Substitutions in a minibinder against holo-[acyl-carrier-protein] synthase

The target was holo-[acyl-carrier-protein] synthase from Actinomycetes, an enzyme that attaches the phosphopantetheine arm to acyl carrier protein. The site comprised a proline-rich loop and neighbouring helices bearing arginines and hydrophobic side chains. Nothing here was measured; all structures and outcomes were computed.

Target sequence: MSGTAIRVGVDLVPLTRVQAMTDAGDDARLHRMLTPAEIALSRFPSGWDLHGVAGRLAAKEAVFKLLHVPGRPLPWQSIEILKSPGEWPCVRLSGPAHRWAADAGIEAVDVSISHEELFAVAVAATAAARPGHPHMPTHAHAHTHKSVPVPVHTHTHTNPHMHPHKEETHAEHHLVQP

The starting 65-residue binder, which was the first running best: MKKVEFDEDTMEAFKEELTDEEYELYKKLIKEKMPTYKNPYDLWEISQGVFDAKDEAVKEVKRRR

Modelled complex:
């Protein structure tokens, strides 16, 4: 098993799919697919943030693809798409998603999400764990600078195991924004 | 169309979302429905039959009470 192999996944989610899940007051499936933390990030007083939800769903599907477990359903809540303090998306894996990632030697996963009027797209990639970054569970070991998914930059690379030491390289940038 | 593949680890992944009674019924429903999909990497397609089985199990247990 190689901790340096790179895997990628990509997915698109049409906004009409999200709209259909909110129509007629039937959003029960969104509540089963999103954790409370994700709902707090996706729901406004005026209603659901349809683009935000579409992006999270696309990101979850992109992550699923890189786990290489075709045909095996996975609880959507076991792949959380959260926000860092700098406003970029972060991935947290739990339960079976965490176990399957660990079995594959995946230490961390990063995502990037983009939106257009009709759909969202997300790309997910494997990354090396950073000091203080759990591969993904939200157990006690949270990143203070978290996946640094600083803007930005990269988080995915085929490093040697010497800790690529990206900790201090938060070159912030601007790729952070959509 | 291909069947959704379930193994014990995958079945147990959904256990925390359901009560014991709901979970046992959910397992039976998945075996009866035999969900299908075209793209084995498309979690949305794979999940639709799962959602239906979970919703049905919750509704049926509620009706029994």

Round 1. I46Y replaced an isoleucine in the binder's third helix that lay against the target's Phe64, Gly71 and Pro73. Predicted binding deteriorated versus the running best. No reliable pose emerged, so the tyrosine's contacts were unknown; its ring may have been too bulky for this spot.

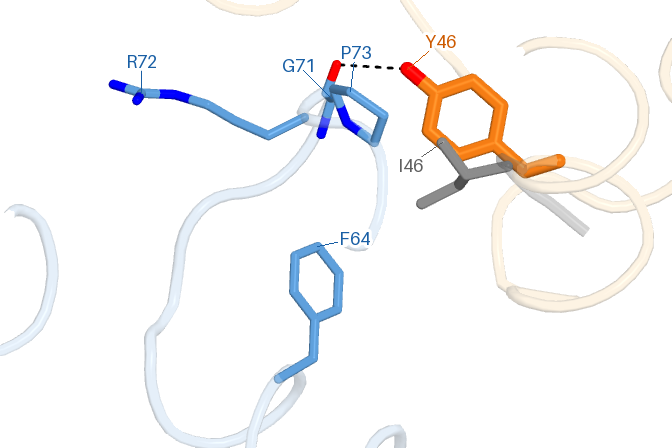
I46Y near the target's Phe64, Gly71, Arg72 and Pro73, with the old side chain gray, the new one orange and target residues blue. Dashes in these pictures mark polar contacts in a single prediction; the description keeps to bonds found in a majority of the models.

Round 2. Y41S removed a binder loop tyrosine that rested on the target's Lys65 and Pro70. Predicted binding was about unchanged, and the running best stood. Serine only grazed those residues and Phe64, while the binder's Phe14 came off the target's Pro73 and Leu74. The tyrosine ring apparently contributed little.

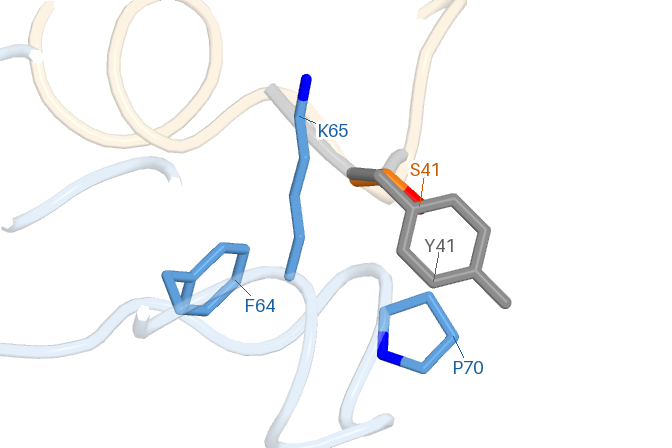
Y41S beside the target's Phe64, Lys65 and Pro70.

Round 3. T10D put a charge in the binder's first helix, where threonine had touched the target's Pro73. I'd call it neutral for predicted binding, and it was not kept. Aspartate hardly reached the target's Pro75, and the binder's Phe6 and Phe14 lost packing on the target loop. The contacts did not explain why this cost so little.

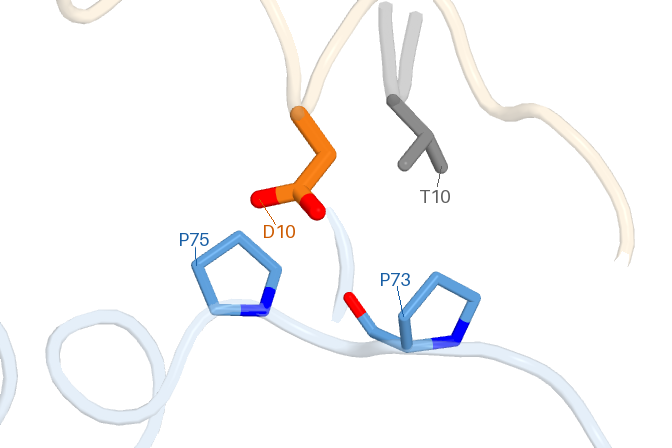
T10D near the target's Pro73 and Pro75, with the old binder superimposed on the new pose.

Round 4. T10V swapped the same threonine, next to the target's Pro73, for a nonpolar residue of similar shape. The binder's modelled hold stayed about level, so threonine remained. Valine met the target's Pro73 and Trp100. Taken with round 3, this suggested a tolerant position.

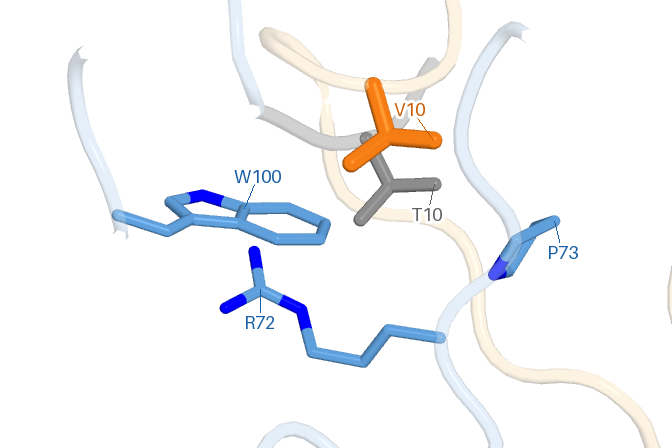
T10V with the target's Arg72, Pro73 and Trp100.

Round 5. D55Y removed a third-helix aspartate that formed salt bridges with the target's Arg29 and Arg32. Predicted binding fell below the running best. The complex could not be modelled with confidence. An uncharged ring presumably made a poor substitute for a carboxylate facing these arginines.

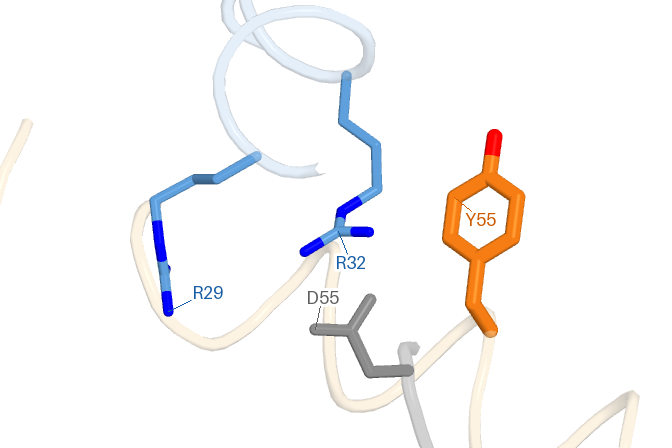
D55Y near the target's Arg29 and Arg32.

Round 6. I46S put a small polar residue where the binder's isoleucine met the target's Phe64, Gly71 and Pro73. Predicted binding was reduced, again without a dependable pose. Since tyrosine had also fared worse, the position probably needed a medium-sized, nonpolar side chain.

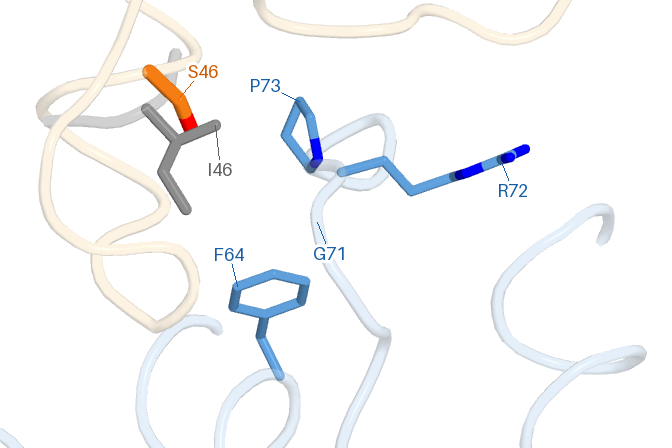
I46S with the target's Phe64, Gly71, Arg72 and Pro73.

Round 7. D9E lengthened a first-helix aspartate that only brushed the target's Arg99. I'd call it a winner for predicted binding by a wide margin, and it became the running best. Glutamate lay along Arg99 and formed a salt bridge with it, the extra methylene probably bringing the charge within reach. Elsewhere, the binder's Trp44 gained a backbone hydrogen bond to the target's Glu61, and its Ser47 stopped packing against the target's Trp76.

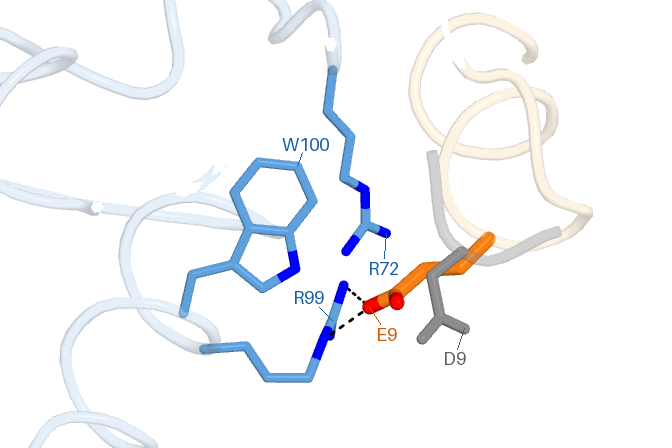
D9E with the target's Arg72, Arg99 and Trp100.

Round 8. F51L shrank a third-helix phenylalanine that sat against the target's Arg29, Met33 and Trp76. The variant's modelled hold was weaker than that of the running best. Leucine still touched Arg29 and Met33 and added a backbone hydrogen bond to Arg29, but missed Trp76. The binder's Ser47 regained packing on that tryptophan, which apparently did not make up for the lost aromatic contact.

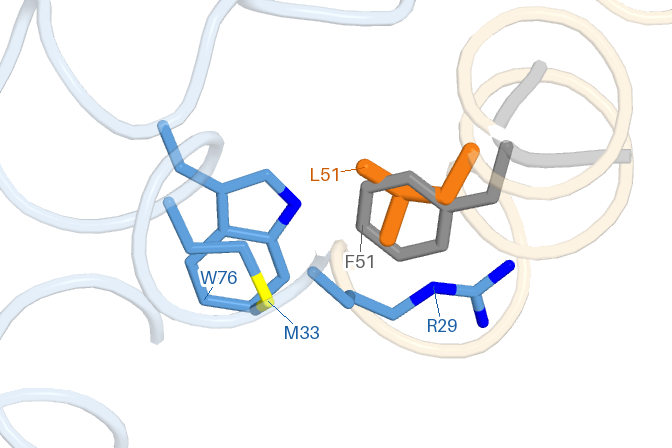
F51L among the target's Arg29, Met33 and Trp76.

Round 9. K54Q neutralised a third-helix lysine whose positive charge lay close to the target's Arg32. Predicted binding improved over the running best, and the substitution was carried forward with D9E. Glutamine rested on Arg32 and hydrogen-bonded to it, although the bond from the binder's Trp44 to the target's Glu61 disappeared. Trading repulsion for a polar contact was the likely benefit.

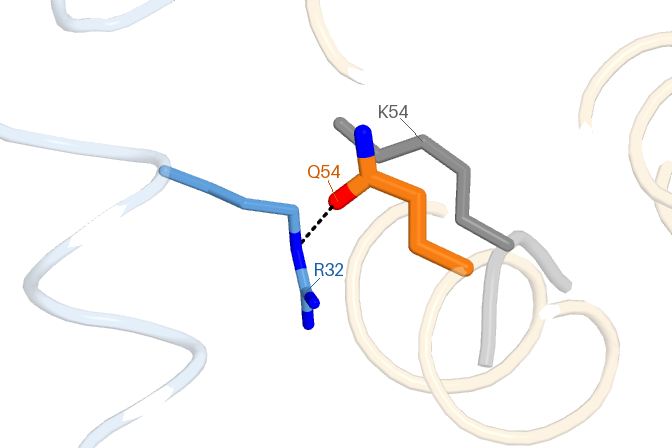
K54Q beside the target's Arg32.

Round 10. E5A trimmed a binder loop glutamate that lay on the target's Gly71 and shared a backbone-to-backbone hydrogen bond with it. Predicted binding was reduced. Alanine merely skimmed the target's Pro73, and the binder shifted: its Thr10 and Met11 found new contacts, while Phe6, Ala13 and Phe14 lost some. Alanine can make the same backbone bond, so the glutamate side chain may have helped hold the loop in place.

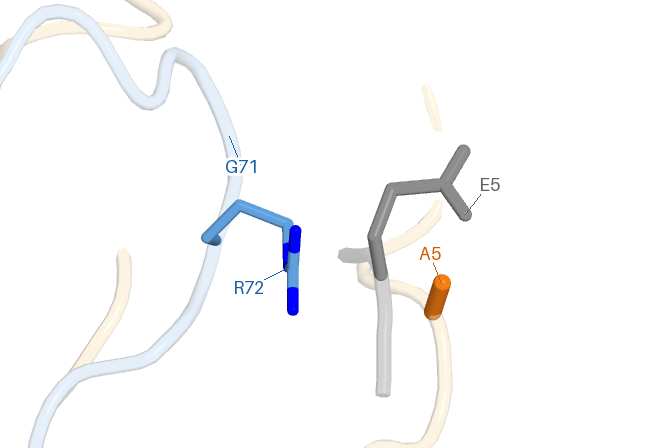
E5A near the target's Gly71 and Arg72.

Round 11. V4D introduced a charge where a binder loop valine leaned on the target's Pro73. I'd call it a heavy loser for predicted binding. Aspartate found no lasting contact and the pose moved, breaking the backbone bond from the binder's Glu5 to the target's Gly71 and the salt bridge from its Asp7 to the target's Arg72. Valine's nonpolar contact probably anchored this stretch.

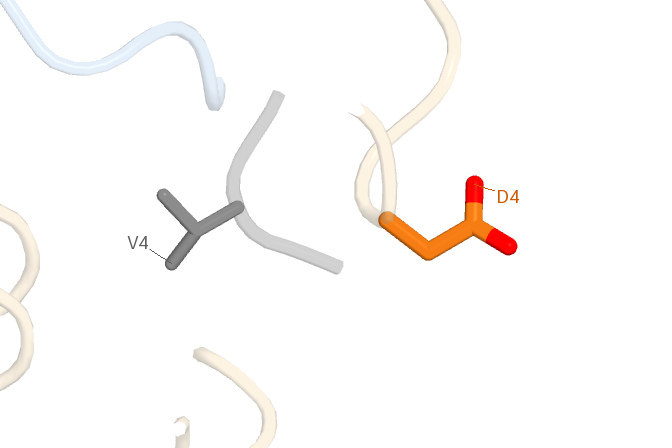
V4D, with the old binder superimposed on the new pose and no target residue near enough to draw.

Round 12. V50W enlarged a third-helix valine that also touched the target's Pro73. The binder's modelled hold was much weaker. Tryptophan reached both Pro73 and Leu74, but the binder was displaced, and its Glu5, Phe6 and Asp7 lost their respective contacts with the target's Gly71, Pro73 and Arg72. The large ring seemed to cost more in overall fit than it gained locally.

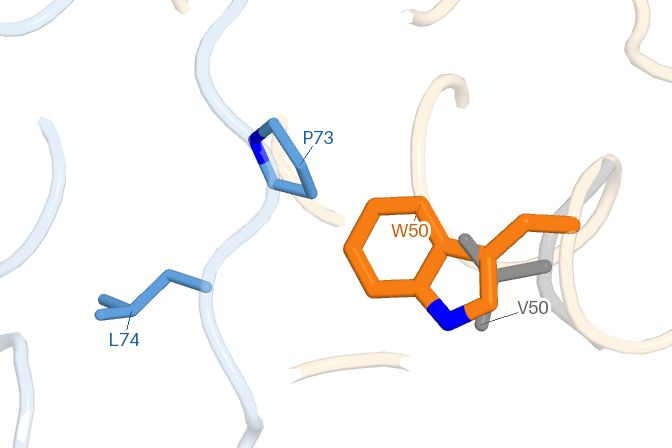
V50W against the target's Pro73 and Leu74.

Round 13. E17Q turned a first-helix glutamate into its amide; the acid had only fleeting contact with the target's Arg32, Pro75 and Trp76. Predicted binding improved, and E17Q joined D9E and K54Q in the running best. Glutamine hydrogen-bonded to the target's Gln77 and to the backbone of Arg32. An amide can donate hydrogen bonds where a carboxylate only accepts them, which plausibly explained the gain.

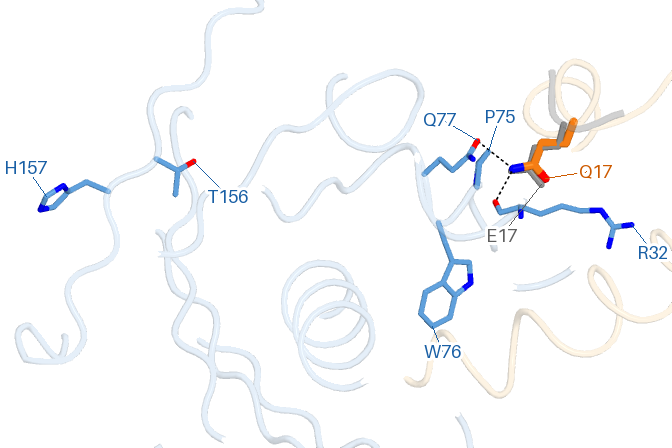
E17Q with the target's Arg32, Pro75, Trp76 and Gln77.

Round 14. P40L replaced a binder loop proline that sat on the target's Pro70 and made a backbone-to-backbone hydrogen bond with Gly71. Predicted binding was sharply reduced. Leucine scarcely touched the target's Phe64 and Val69, and the pose changed. The binder's Tyr37 and Leu43 made new contacts with the target loop, but its Glu5 and Thr10 lost theirs. Proline's rigidity had probably kept the backbone aligned with Gly71.

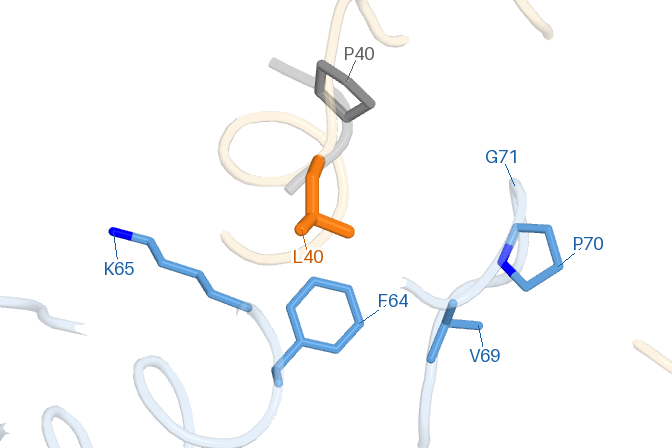
P40L near the target's Phe64, Val69, Pro70 and Gly71.

Round 15. E5R reversed the charge of the binder's Glu5, which in the running best had a salt bridge to the target's Arg72 as well as its backbone bond to Gly71. I'd call it a loser for predicted binding, by a large margin. Arginine kept neither interaction and only glanced off the target's Pro73. Alanine had already suggested that the acid mattered, and repulsion from Arg72 may have added to the loss.

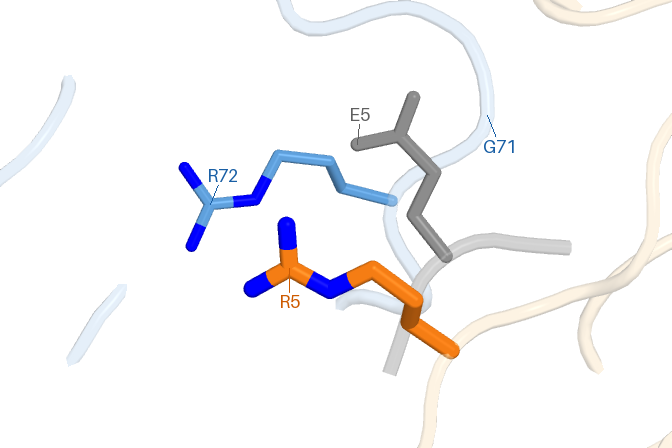
E5R beside the target's Gly71 and Arg72.

Round 16. E9Y exchanged the binder's Glu9, salt-bridged to the target's Arg99, for an aromatic residue. The variant's modelled hold was far weaker. Tyrosine lay on the target's Pro96 and Arg99 and hydrogen-bonded to the arginine, but the salt bridge was gone, and the binder's Glu5, Phe6 and Thr10 lost contacts with the target loop. Set beside the original aspartate, this suggested that both charge and reach mattered.

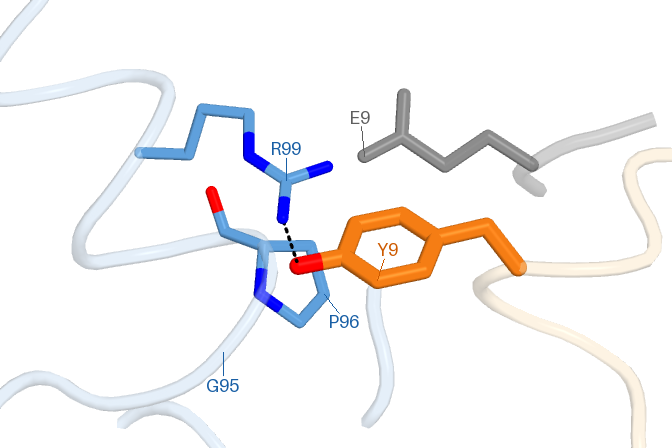
E9Y with the target's Gly95, Pro96 and Arg99.

The best design overall carried D9E, K54Q and E17Q. It had a confidently modelled interface and was predicted to bind far better than the start.

Final sequence: MKKVEFDEETMEAFKEQLTDEEYELYKKLIKEKMPTYKNPYDLWEISQGVFDAQDEAVKEVKRRR

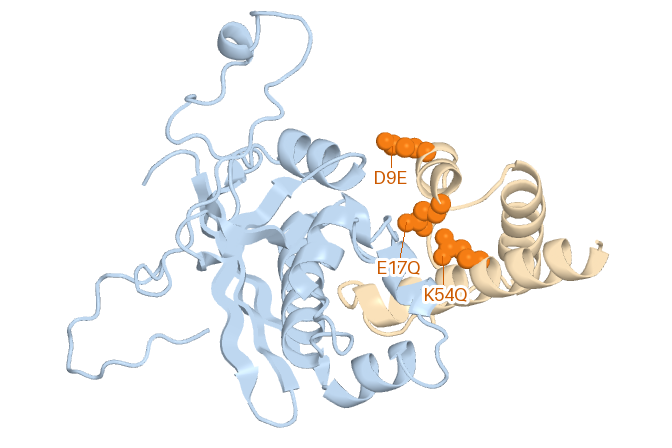
The whole final complex, with the target pale blue, the binder pale orange and side chains that differ from the start as orange spheres.

The predictions favored a close fit around the target loop from Pro70 to Pro73. On the binder, that meant compact nonpolar side chains at Val4, Ile46 and Val50, a rigid Pro40, and an acidic Glu5, with the backbones of the last two bonded to the target's Gly71. The binder's Phe51 did better than leucine beside the target's Met33 and Trp76. Its Leu43 and Trp44 also covered that tryptophan but were never varied.

Toward the target's arginines, the predictions favored a long acid at binder position 9 for Arg99, an acid at 55 for Arg29 and Arg32, and neutral amides at 17 and 54 near Arg32. Binder positions 10 and 41 tolerated the changes tried. The things to avoid were positive charge facing these arginines or Arg72, large rings at 46 or 50, polar residues at 4 or 46, and giving up a salt bridge for an aromatic contact.